Scientist: The target is the cold-shock domain of human protein lin-28 homolog B: RGTGHCKWFNVRMGFGFISMINREGSPLDIPVDVFVHQSKLFMEGFRSLKEGEPVEFTFKKSSKGLESIRVTGP

The starting antibody Fv, numbered sequentially along each chain, is: VH: EVQLVQSGAEVKKPGSSVKVSCKASGGTFGQDSISWVRQAPGQGLEWMGAIFSIVDAANYAQKFQGRVTITADESTSTAYMELSSLRSEDTAVYYCARGFLSSMSLLYWGQGTLVTVSS VL: NFMLTQPHSVSESPGKTVTISCTRSSGDGGIKFVQWYQQRPGSAPTTVIYENSKRPSGVPDRFSGSIDSSSNSASLTISGLKTEDEADYYCQSQDSDLLYVVFGGGTKLTVL

Predicted complex (target, then binder):
């Protein structure tokens, strides 16, 4: 339910952040960071992201903030 | 409002350990990083390490690897830094700082804890 | 693994503008996600800039930050200098692993 790009992803630790720029089809005035764990990447090959890579994703709001549920490419 | 309140000053002997606490008001740690930074008298800021509660992991600066342990208790919103095998050069003010894990920013700083190591 | 280099001291008159530089040494990555901290004598640091150019709530807009990828550097600019701006200023960034912090050596700002 969001789109944006990879802010960074650390392969060693298996997590990173997405900078969300569109939420529920609406552009955000200020990008919002969304946590991503490697287990939520649904891509062929390595489960990782590169800085700036465009992504589409679903997410949830937990007690720890916004967390990705399913991350794919555009 | 976010406030970080640290435990009080300590005087320690060489070879001993110190454990400094850092209690956050206004909620849990969430996706924040909690860093520990020290400053010896007249010196600059030196990063010791951080804990990332969302992934239950800690990173330590190489200089302190093996001597420092950083932990957190989410139920009390308190982080801890323990430094062992103390030497006189460990005399410093120790700060905790909380910020965004996504940028490793240090947005909110504790008041500092003076640890003096003397014989 | 890398260093952030700042001038040891800078000075400028009240009402003027000062720029403090922060240069990343060569290495495995470029400068990014730079923070700036102000520390007055006897006090804990406070954050004046995070993520290159963002101001925390309560920080006046005369404090601004920028990065320059071509020179691998960041800058803190303070316009309309006031005597209370006299402090030590530290830049901070991450190493190439992005989960380790590096501080610059600090810059003493004198307002005279």
């Amino acid at each position: 339910r969001g789109t944006g790009h990879c802010k960074w992803f650390n392969v060693r630790m298996g997590f990173g952040f997405i900078s969300m720029i569109n939420r529920e089809g609406s552009p955000l005035d200020i990008p919002v960071d969304v946590f991503v764990h490697q287990s939520k990447l649904f891509m062929e090959g390595f489960r990782s992201l590169k800085e700036g890579e465009p992504v589409e994703f679903t997410f949830k709001k937990s007690s720890k903030g916004l967390e990705s549920i399913r991350v794919t490419g555009p | 409002e976010v406030q970080l309140v640290q435990s009080g000053a300590e005087v320690k002997k060489p070879g001993s350990s110190v454990k400094v606490s850092c209690k956050a008001s206004g909620g849990t740690f969430g996706q924040d990083s909690i860093s520990w930074v020290r400053q010896a008298p007249g010196q600059g800021l030196e990063w010791m390490g951080a804990i990332f509660s969302i992934v239950d992991a800690a990173n330590y600066a190489q200089k302190f690897q093996g001597r420092v342990t950083i932990t957190a208790d989410e139920s009390t919103s308190t982080a801890y830094m323990e430094l062992s095998s103390l030497r006189s050069e460990d005399t410093a003010v120790y700060y905790c700082a909380r910020g965004f894990l996504s940028s490793m920013s240090l947005l909110y700083w504790g008041q500092g804890t003076l640890v003096t190591v003397s014989s | 693994n890398f260093m952030l280099t700042q001038p040891h001291s800078v000075s400028e008159s009240p009402g003027k503008t000062v720029t403090i530089s922060c240069t990343r040494s060569s290495g495995d990555g470029g400068i990014k996600f730079v923070q700036w901290y102000q520390q007055r004598p006897g006090s804990a640091p406070t954050t004046v800039i995070y993520e290159n150019s963002k101001r925390p709530s309560g920080v006046p807009d005369r404090f601004s930050g920028s990065i320059d990828s071509s020179s691998n550097s960041a800058s803190l600019t303070i316009s309309g200098l006031k005597t209370e701006d006299e402090a030590d200023y530290y830049c901070q960034s991450q190493d190439s692993d992005l989960l380790y912090v590096v501080f610059g050596g600090g810059t003493k700002l004198t307002v005279l």

Colleague: All the structures and effects we discuss come from computed predictions rather than measurements.

Scientist: What does heavy L101F/S102W do? In CDR-H3, heavy L101 rests on target F15 and F17, while heavy S102 touches target F17 and hydrogen-bonds to K7, W8 and D33.

Colleague: It is predicted to weaken binding greatly. The antibody cannot be placed reliably, so there are no new contacts to read. Two larger rings may crowd this patch. The starting design remains the parent sequence.

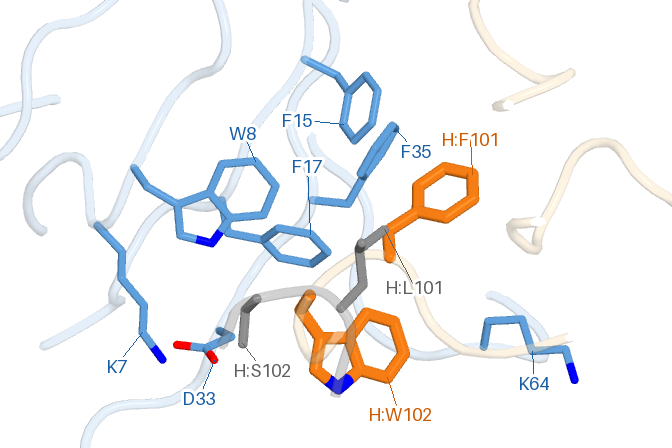
Heavy L101F/S102W is shown near target K7, W8, F15, F17 and D33, with old side chains gray, new ones orange and target residues blue. Each close-up shows one of several predicted models, with close polar atoms joined by dashes; the text goes by what most predictions agree on, which may be fewer bonds.

Scientist: And light F33L? That CDR-L1 phenylalanine lies against target K7 and W8.

Colleague: The modelled interface improves slightly, and this becomes the parent sequence. The leucine keeps only target K7. Light K32 gains packing against target E51, while heavy S102 loses target K7. These contacts don't clearly explain the gain.

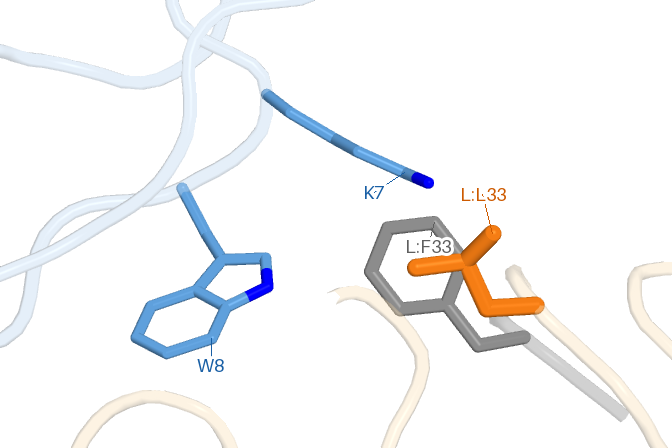
Light F33L is shown beside target K7 and W8.

Scientist: What about heavy G30Q/S102L? Heavy G30, in CDR-H1, grazes target S63 and K64, and heavy S102 still bonds to target W8 and D33.

Colleague: The modelled interface deteriorates sharply, and no dependable arrangement emerges. Leucine cannot make serine's side-chain hydrogen bond, which may contribute, though the two swaps aren't separated.

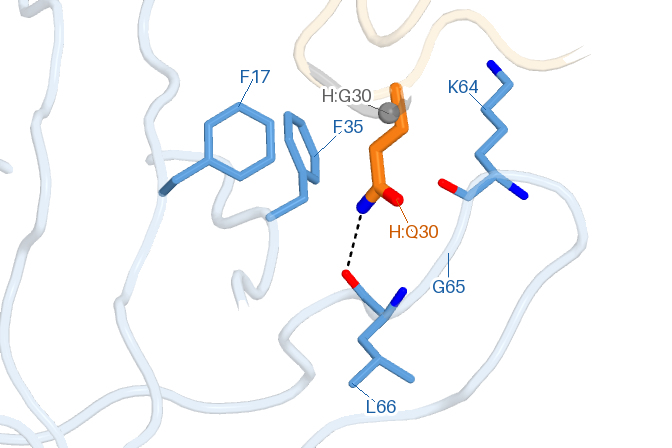
Heavy G30Q is shown near target K64, G65 and L66, with the old binder laid onto the new pose.

Scientist: Next is heavy Q31Y/S53Y/I54Y with light L98V. Heavy Q31 contacts target F17 and K64 through L66, heavy S53 skims target K64, and heavy I54 meets target F35, K64 and E67. Light L98's backbone bonds to target R12.

Colleague: Predicted binding is about the same, so the parent sequence stays. Heavy Y31 adds target F35 and S62, and heavy Y54 hydrogen-bonds to target E67. However, light V98 lacks the bond to target R12, and heavy L101 loses target F15. Gains and losses may cancel.

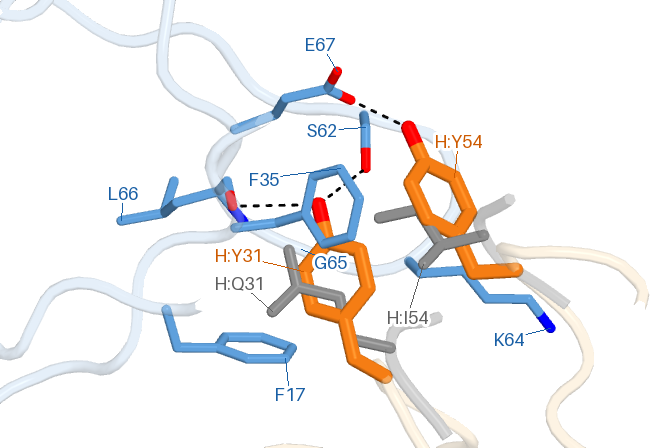
Heavy Q31Y/I54Y is shown with target F17, F35, S62, K64 and E67.

Scientist: How does heavy I54V with light S96T fare? The CDR-H2 isoleucine touches target F35, K64 and E67, and the CDR-L3 serine bonds through its backbone to target N10.

Colleague: This design is predicted to weaken binding. Light T96 keeps that bond and adds contact with target W8, but the shorter heavy V54 reaches only target F35. Its lost packing may be costly in this setting, although neither swap is tested alone.

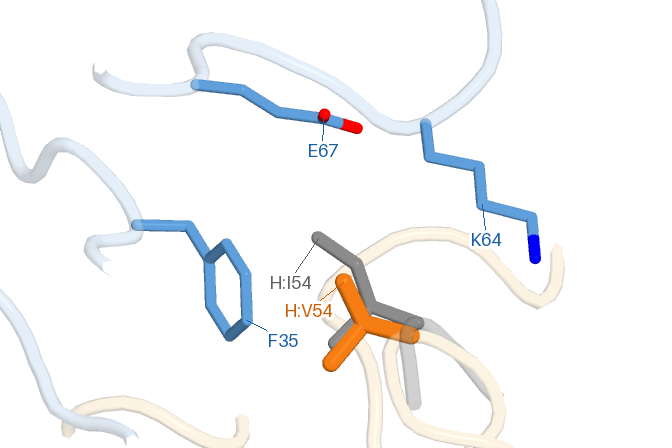
Heavy I54V is shown alongside target F35, K64 and E67.

Scientist: Suppose we take heavy L101W with light L99W. The heavy leucine sits on target F15 and F17, the light one on target W8, M13 and F15.

Colleague: The modelled interface deteriorates a great deal. The antibody shifts, and although heavy W101 keeps both partners, light W99 retains only target M13. Heavy V55 also loses target F15 and F35. The bulky rings probably cannot fit without displacing their neighbours.

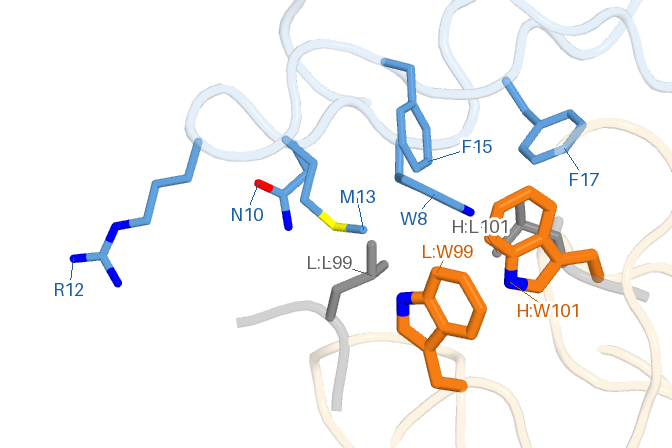
Heavy L101W and light L99W are shown among target W8, M13, F15 and F17.

Scientist: What happens with heavy I34T/S53P/I54V/F100Y? Heavy I34 and F100 have no lasting target contact, heavy S53 brushes target K64, and heavy I54 meets target F35, K64 and E67.

Colleague: There is little predicted change, and the parent sequence stands. Heavy P53's backbone bonds to target K64, heavy V54 touches just target F35, and the other two stay off the target. The contacts don't show why valine is tolerated in this combination.

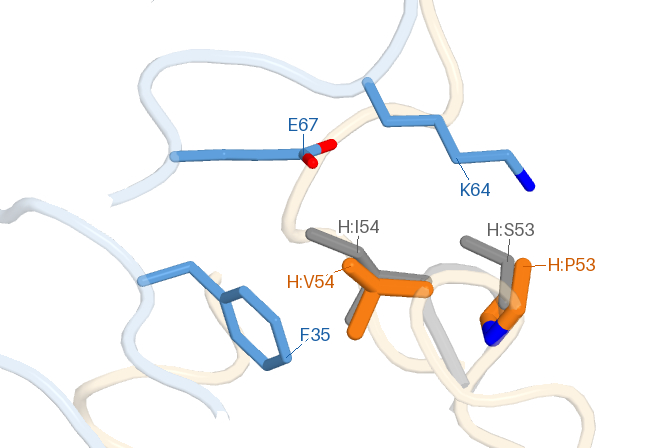
Heavy S53P/I54V is shown near target F35, K64 and E67.

Scientist: And heavy G30Q/I54L, replacing the glycine that grazes target S63 and K64, along with that same isoleucine?

Colleague: That is predicted to weaken binding slightly. Heavy Q30 settles against both residues and bonds to the backbone of target S63. Heavy L54 keeps target F35 and K64 but loses E67, so its different branching may offset the glutamine's added contacts.

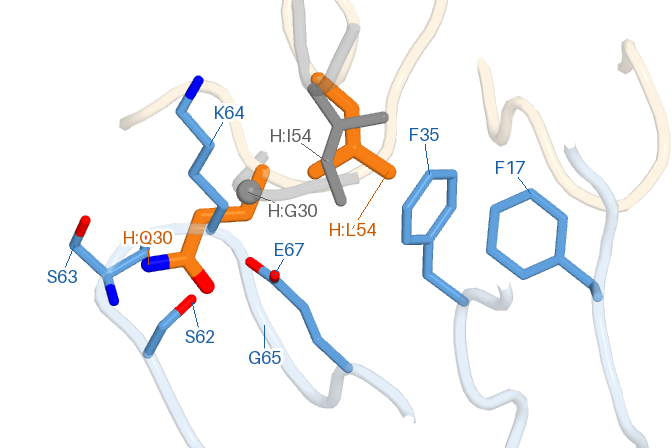
Heavy G30Q/I54L is shown with target F35, S63, K64 and E67.

Scientist: Consider heavy G30L/N59Q/L101I with light Q94F. Heavy G30 skims target S63 and K64, heavy N59 bonds to target R12 and touches M13, heavy L101 covers target F15 and F17, and light Q94 just reaches target W8.

Colleague: The modelled interface comes out about even, so nothing is kept. Heavy L30 meets target K64 and G65, and heavy I101 and light F94 both pack against target W8. Heavy Q59 loses the bond to target R12, perhaps balancing those gains.

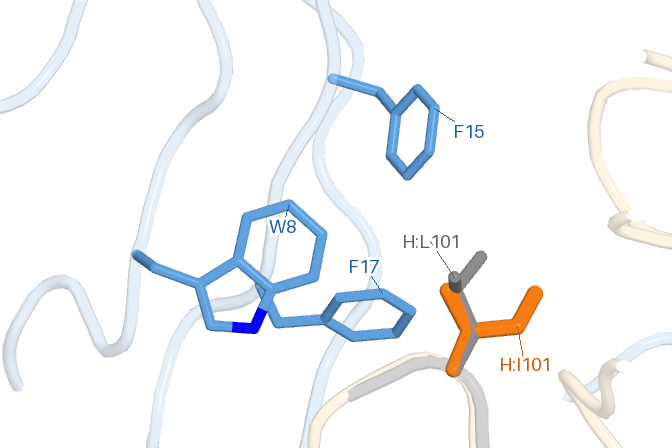
Heavy L101I is shown beside target W8, F15 and F17.

Scientist: What about light Q94M/S96T? In CDR-L3, the glutamine hardly contacts target W8, and the serine's backbone bonds to target N10.

Colleague: The pair is predicted to strengthen binding and enters the parent sequence. Both new side chains lie against target W8, the backbone bond survives, and light L99 picks up target N10. Methionine and threonine's methyl group plausibly give the tryptophan ring more nonpolar cover, though I can't apportion the credit.

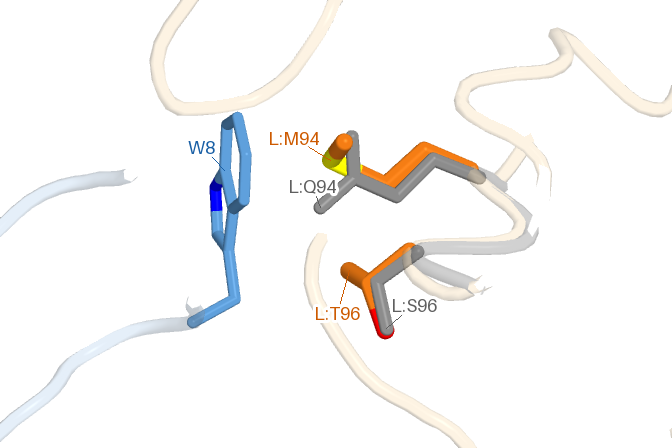
Light Q94M/S96T is shown next to target W8.

Scientist: Then comes heavy Q31F/I34T/S53P/I54V. Heavy Q31 touches target K64 and G65 and bonds to the backbone of K64 and L66. Heavy I34 is off the target, heavy S53 grazes target K64, and heavy I54 meets target F35, K64 and E67.

Colleague: The modelled interface improves, and all four swaps join the parent sequence. Heavy F31 spreads across target F17, F35 and K64 through E67. Heavy V54 keeps target F35, while heavy T34 and P53 make no stable contact. The ring may repay the lost hydrogen bonds by covering aromatic surface and residues the valine leaves, but its effect isn't isolated.

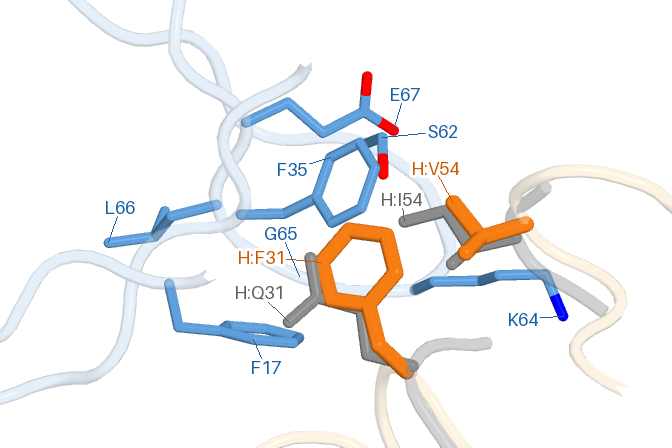
Heavy Q31F/I54V is shown among target F17, F35 and K64 through E67.

Scientist: How about heavy V54W/S102Y? The valine touches target F35, and the serine bonds to target K7, W8 and D33.

Colleague: Binding is predicted to weaken severely. Heavy W54 adds target S62, K64 and E67, but heavy Y102 keeps only its backbone bond to target W8, merely resting against K7, F17 and D33. Tyrosine's hydroxyl probably sits too far out to replace serine's, and bulk at either position may matter.

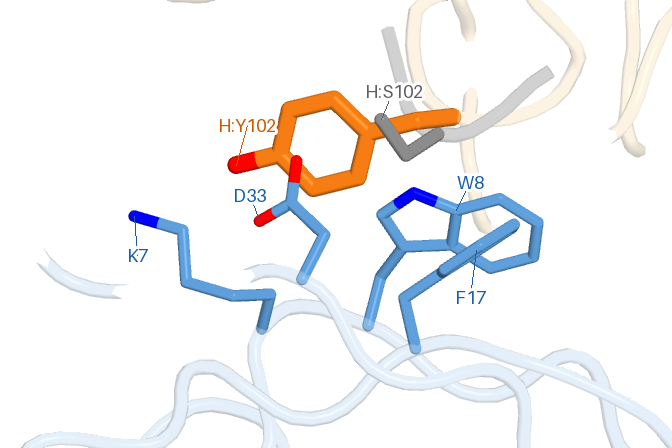
Heavy S102Y is shown with target K7, W8, F17 and D33.

Scientist: What does light L33F/P56L/T96I/Y100R do? Light L33 touches target K7, light T96 contacts target W8 and N10, and the other two lack consistent contacts.

Colleague: It leaves predicted binding essentially unchanged, and the parent sequence holds. Light F33 regains target W8, light I96 reproduces the threonine's contacts, and the others remain uninvolved. Heavy D32 and E74 form salt bridges to target K64, with no evident net benefit.

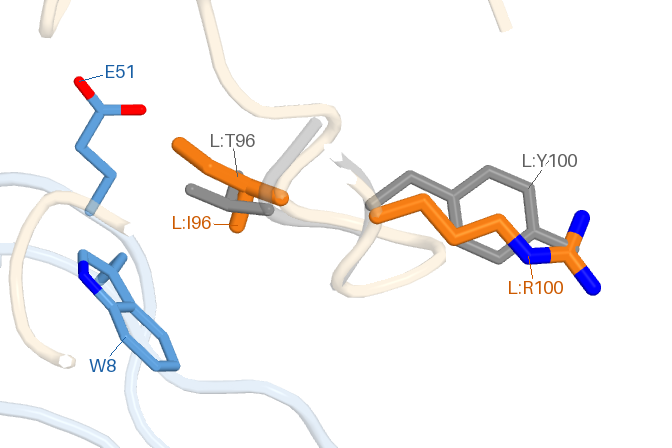
Light T96I/Y100R is shown with target W8 and E51.

Scientist: And heavy G30E/N59D? The glycine brushes target K64, and the asparagine hydrogen-bonds to target R12.

Colleague: The modelled interface deteriorates a little. Heavy E30 lies against target K64 and G65, and heavy D59 forms a salt bridge with target R12, while heavy F52 loses target M13. The new charge pair may not repay the cost of shedding water.

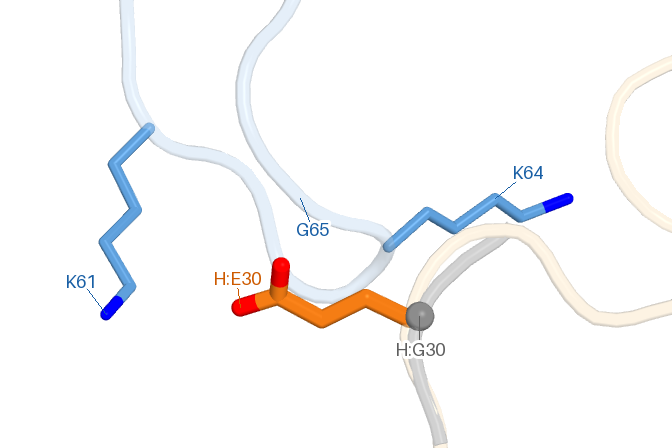
Heavy G30E is shown near target K61, K64 and G65.

Scientist: Take heavy A57V/L101H with light T96Y/L99T. Heavy A57 skims target M13, and heavy L101 covers target F15 and F17. Both light residues touch target W8, with light L99 also on target M13 and F15.

Colleague: This is predicted to weaken binding substantially. Heavy H101 keeps both rings, but heavy V57 and light T99 make no steady contact, and light Y96 loses target W8 and N10. Stripping nonpolar cover from target W8 is one likely cause.

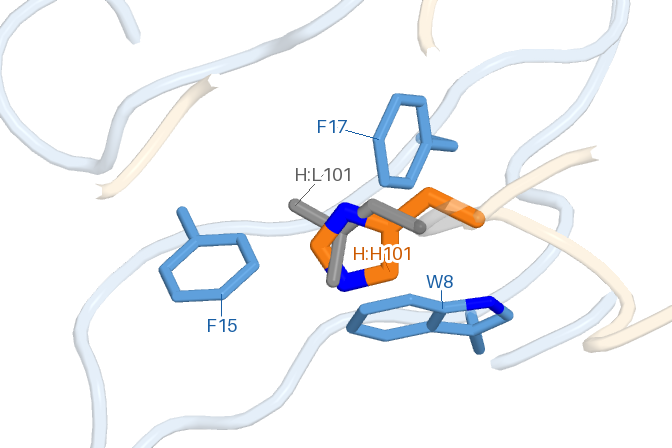
Heavy L101H is shown beside target W8, F15 and F17.

Scientist: What of heavy S102T with light L99Y? The serine bonds to target K7, W8 and D33 and packs against F17 and D33. The leucine touches target W8, M13 and F15.

Colleague: The modelled interface deteriorates steeply. Yet heavy T102 keeps the hydrogen bonds, losing only packing with target D33, and light Y99 keeps the leucine's partners. The contacts don't explain a drop this large, though either site may resist extra bulk.

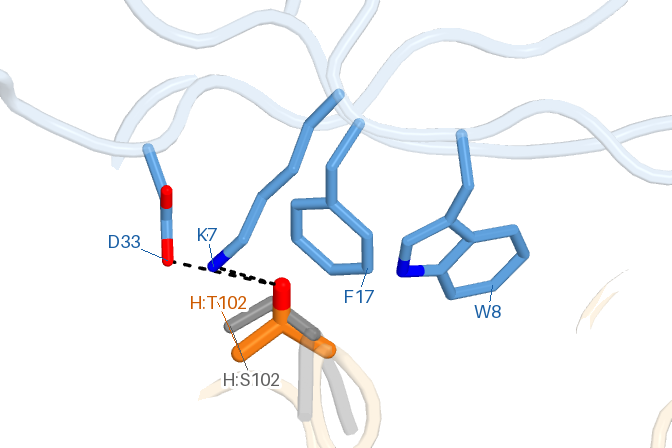
Heavy S102T is shown among target K7, W8, F17 and D33.

Scientist: How does heavy F31W/V55I/S102L with light D97H turn out? Heavy F31 spans target F17, F35 and K64 through E67, heavy V55 touches target F15, heavy S102 has those same bonds, and light D97's backbone bonds to target N10.

Colleague: Binding is predicted to weaken. Heavy W31 covers much the same patch, heavy I55 adds target M13, and light H97 keeps its bond. Heavy L102 loses the hydrogen bonds to target K7 and D33, and leaving those charges against a nonpolar side chain may be the main cost.

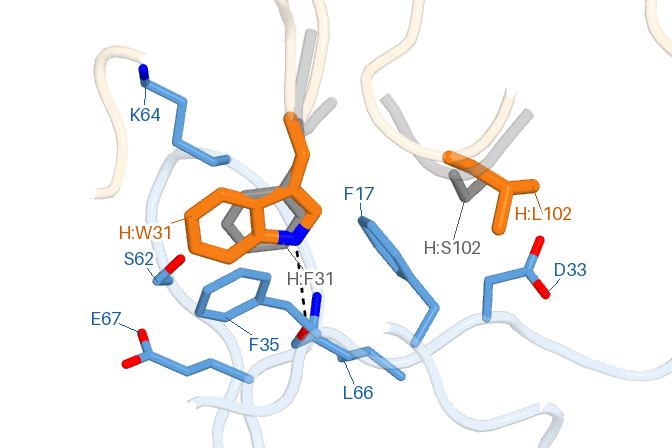
Heavy F31W/S102L is shown with target F17, D33, F35, K64 and L66.

Scientist: And heavy L101Q with light L33I? The heavy leucine rests on target F15 and F17, the light one on target K7.

Colleague: The modelled interface deteriorates. Heavy Q101 loses target F15, light I33 only grazes target K7 and W8, and heavy S102 loses its bond to target K7. A polar amide probably suits the aromatic patch less well, though either swap could contribute.

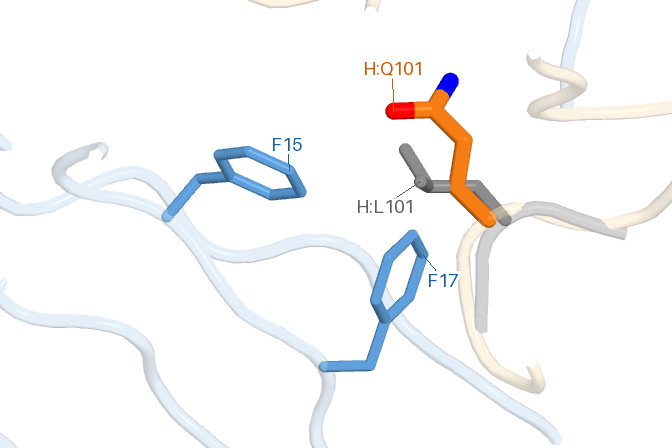
Heavy L101Q is shown next to target F15 and F17.

Scientist: Which design is best overall?

Colleague: The one carrying heavy Q31F/I34T/S53P/I54V and light F33L/Q94M/S96T. Its interface is confidently modelled, and it is predicted to bind far more strongly than the starting design: VH: EVQLVQSGAEVKKPGSSVKVSCKASGGTFGFDSTSWVRQAPGQGLEWMGAIFPVVDAANYAQKFQGRVTITADESTSTAYMELSSLRSEDTAVYYCARGFLSSMSLLYWGQGTLVTVSS VL: NFMLTQPHSVSESPGKTVTISCTRSSGDGGIKLVQWYQQRPGSAPTTVIYENSKRPSGVPDRFSGSIDSSSNSASLTISGLKTEDEADYYCQSMDTDLLYVVFGGGTKLTVL

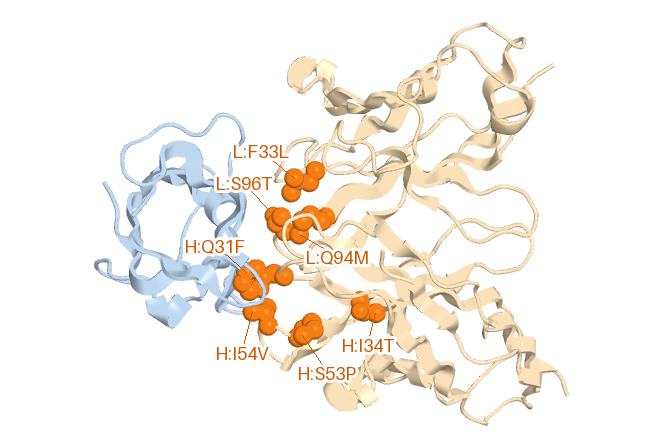
The whole final complex is shown with the target pale blue, the binder pale orange and side chains that differ from the start as orange spheres.

Scientist: So what does this target want from a binder?

Colleague: The predictions favor well-fitted nonpolar cover for its aromatic residues. That means phenylalanine at heavy 31 over target F17 and F35, a leucine-sized side chain at heavy 101 on target F15 and F17, and light M94, T96 and L99 around target W8. Heavy F52, V54 and V55 complete the packing. They also favor a small, polar serine at heavy 102 for target K7 and D33, and CDR-L3 backbone bonds to target N10 and R12.

They argue against enlarging heavy S102, replacing light L99 with a ring or a small polar residue, and putting aromatic or polar side chains at heavy 101. Those swaps all come in combinations, so individual blame is uncertain, but every design containing one is predicted to weaken binding.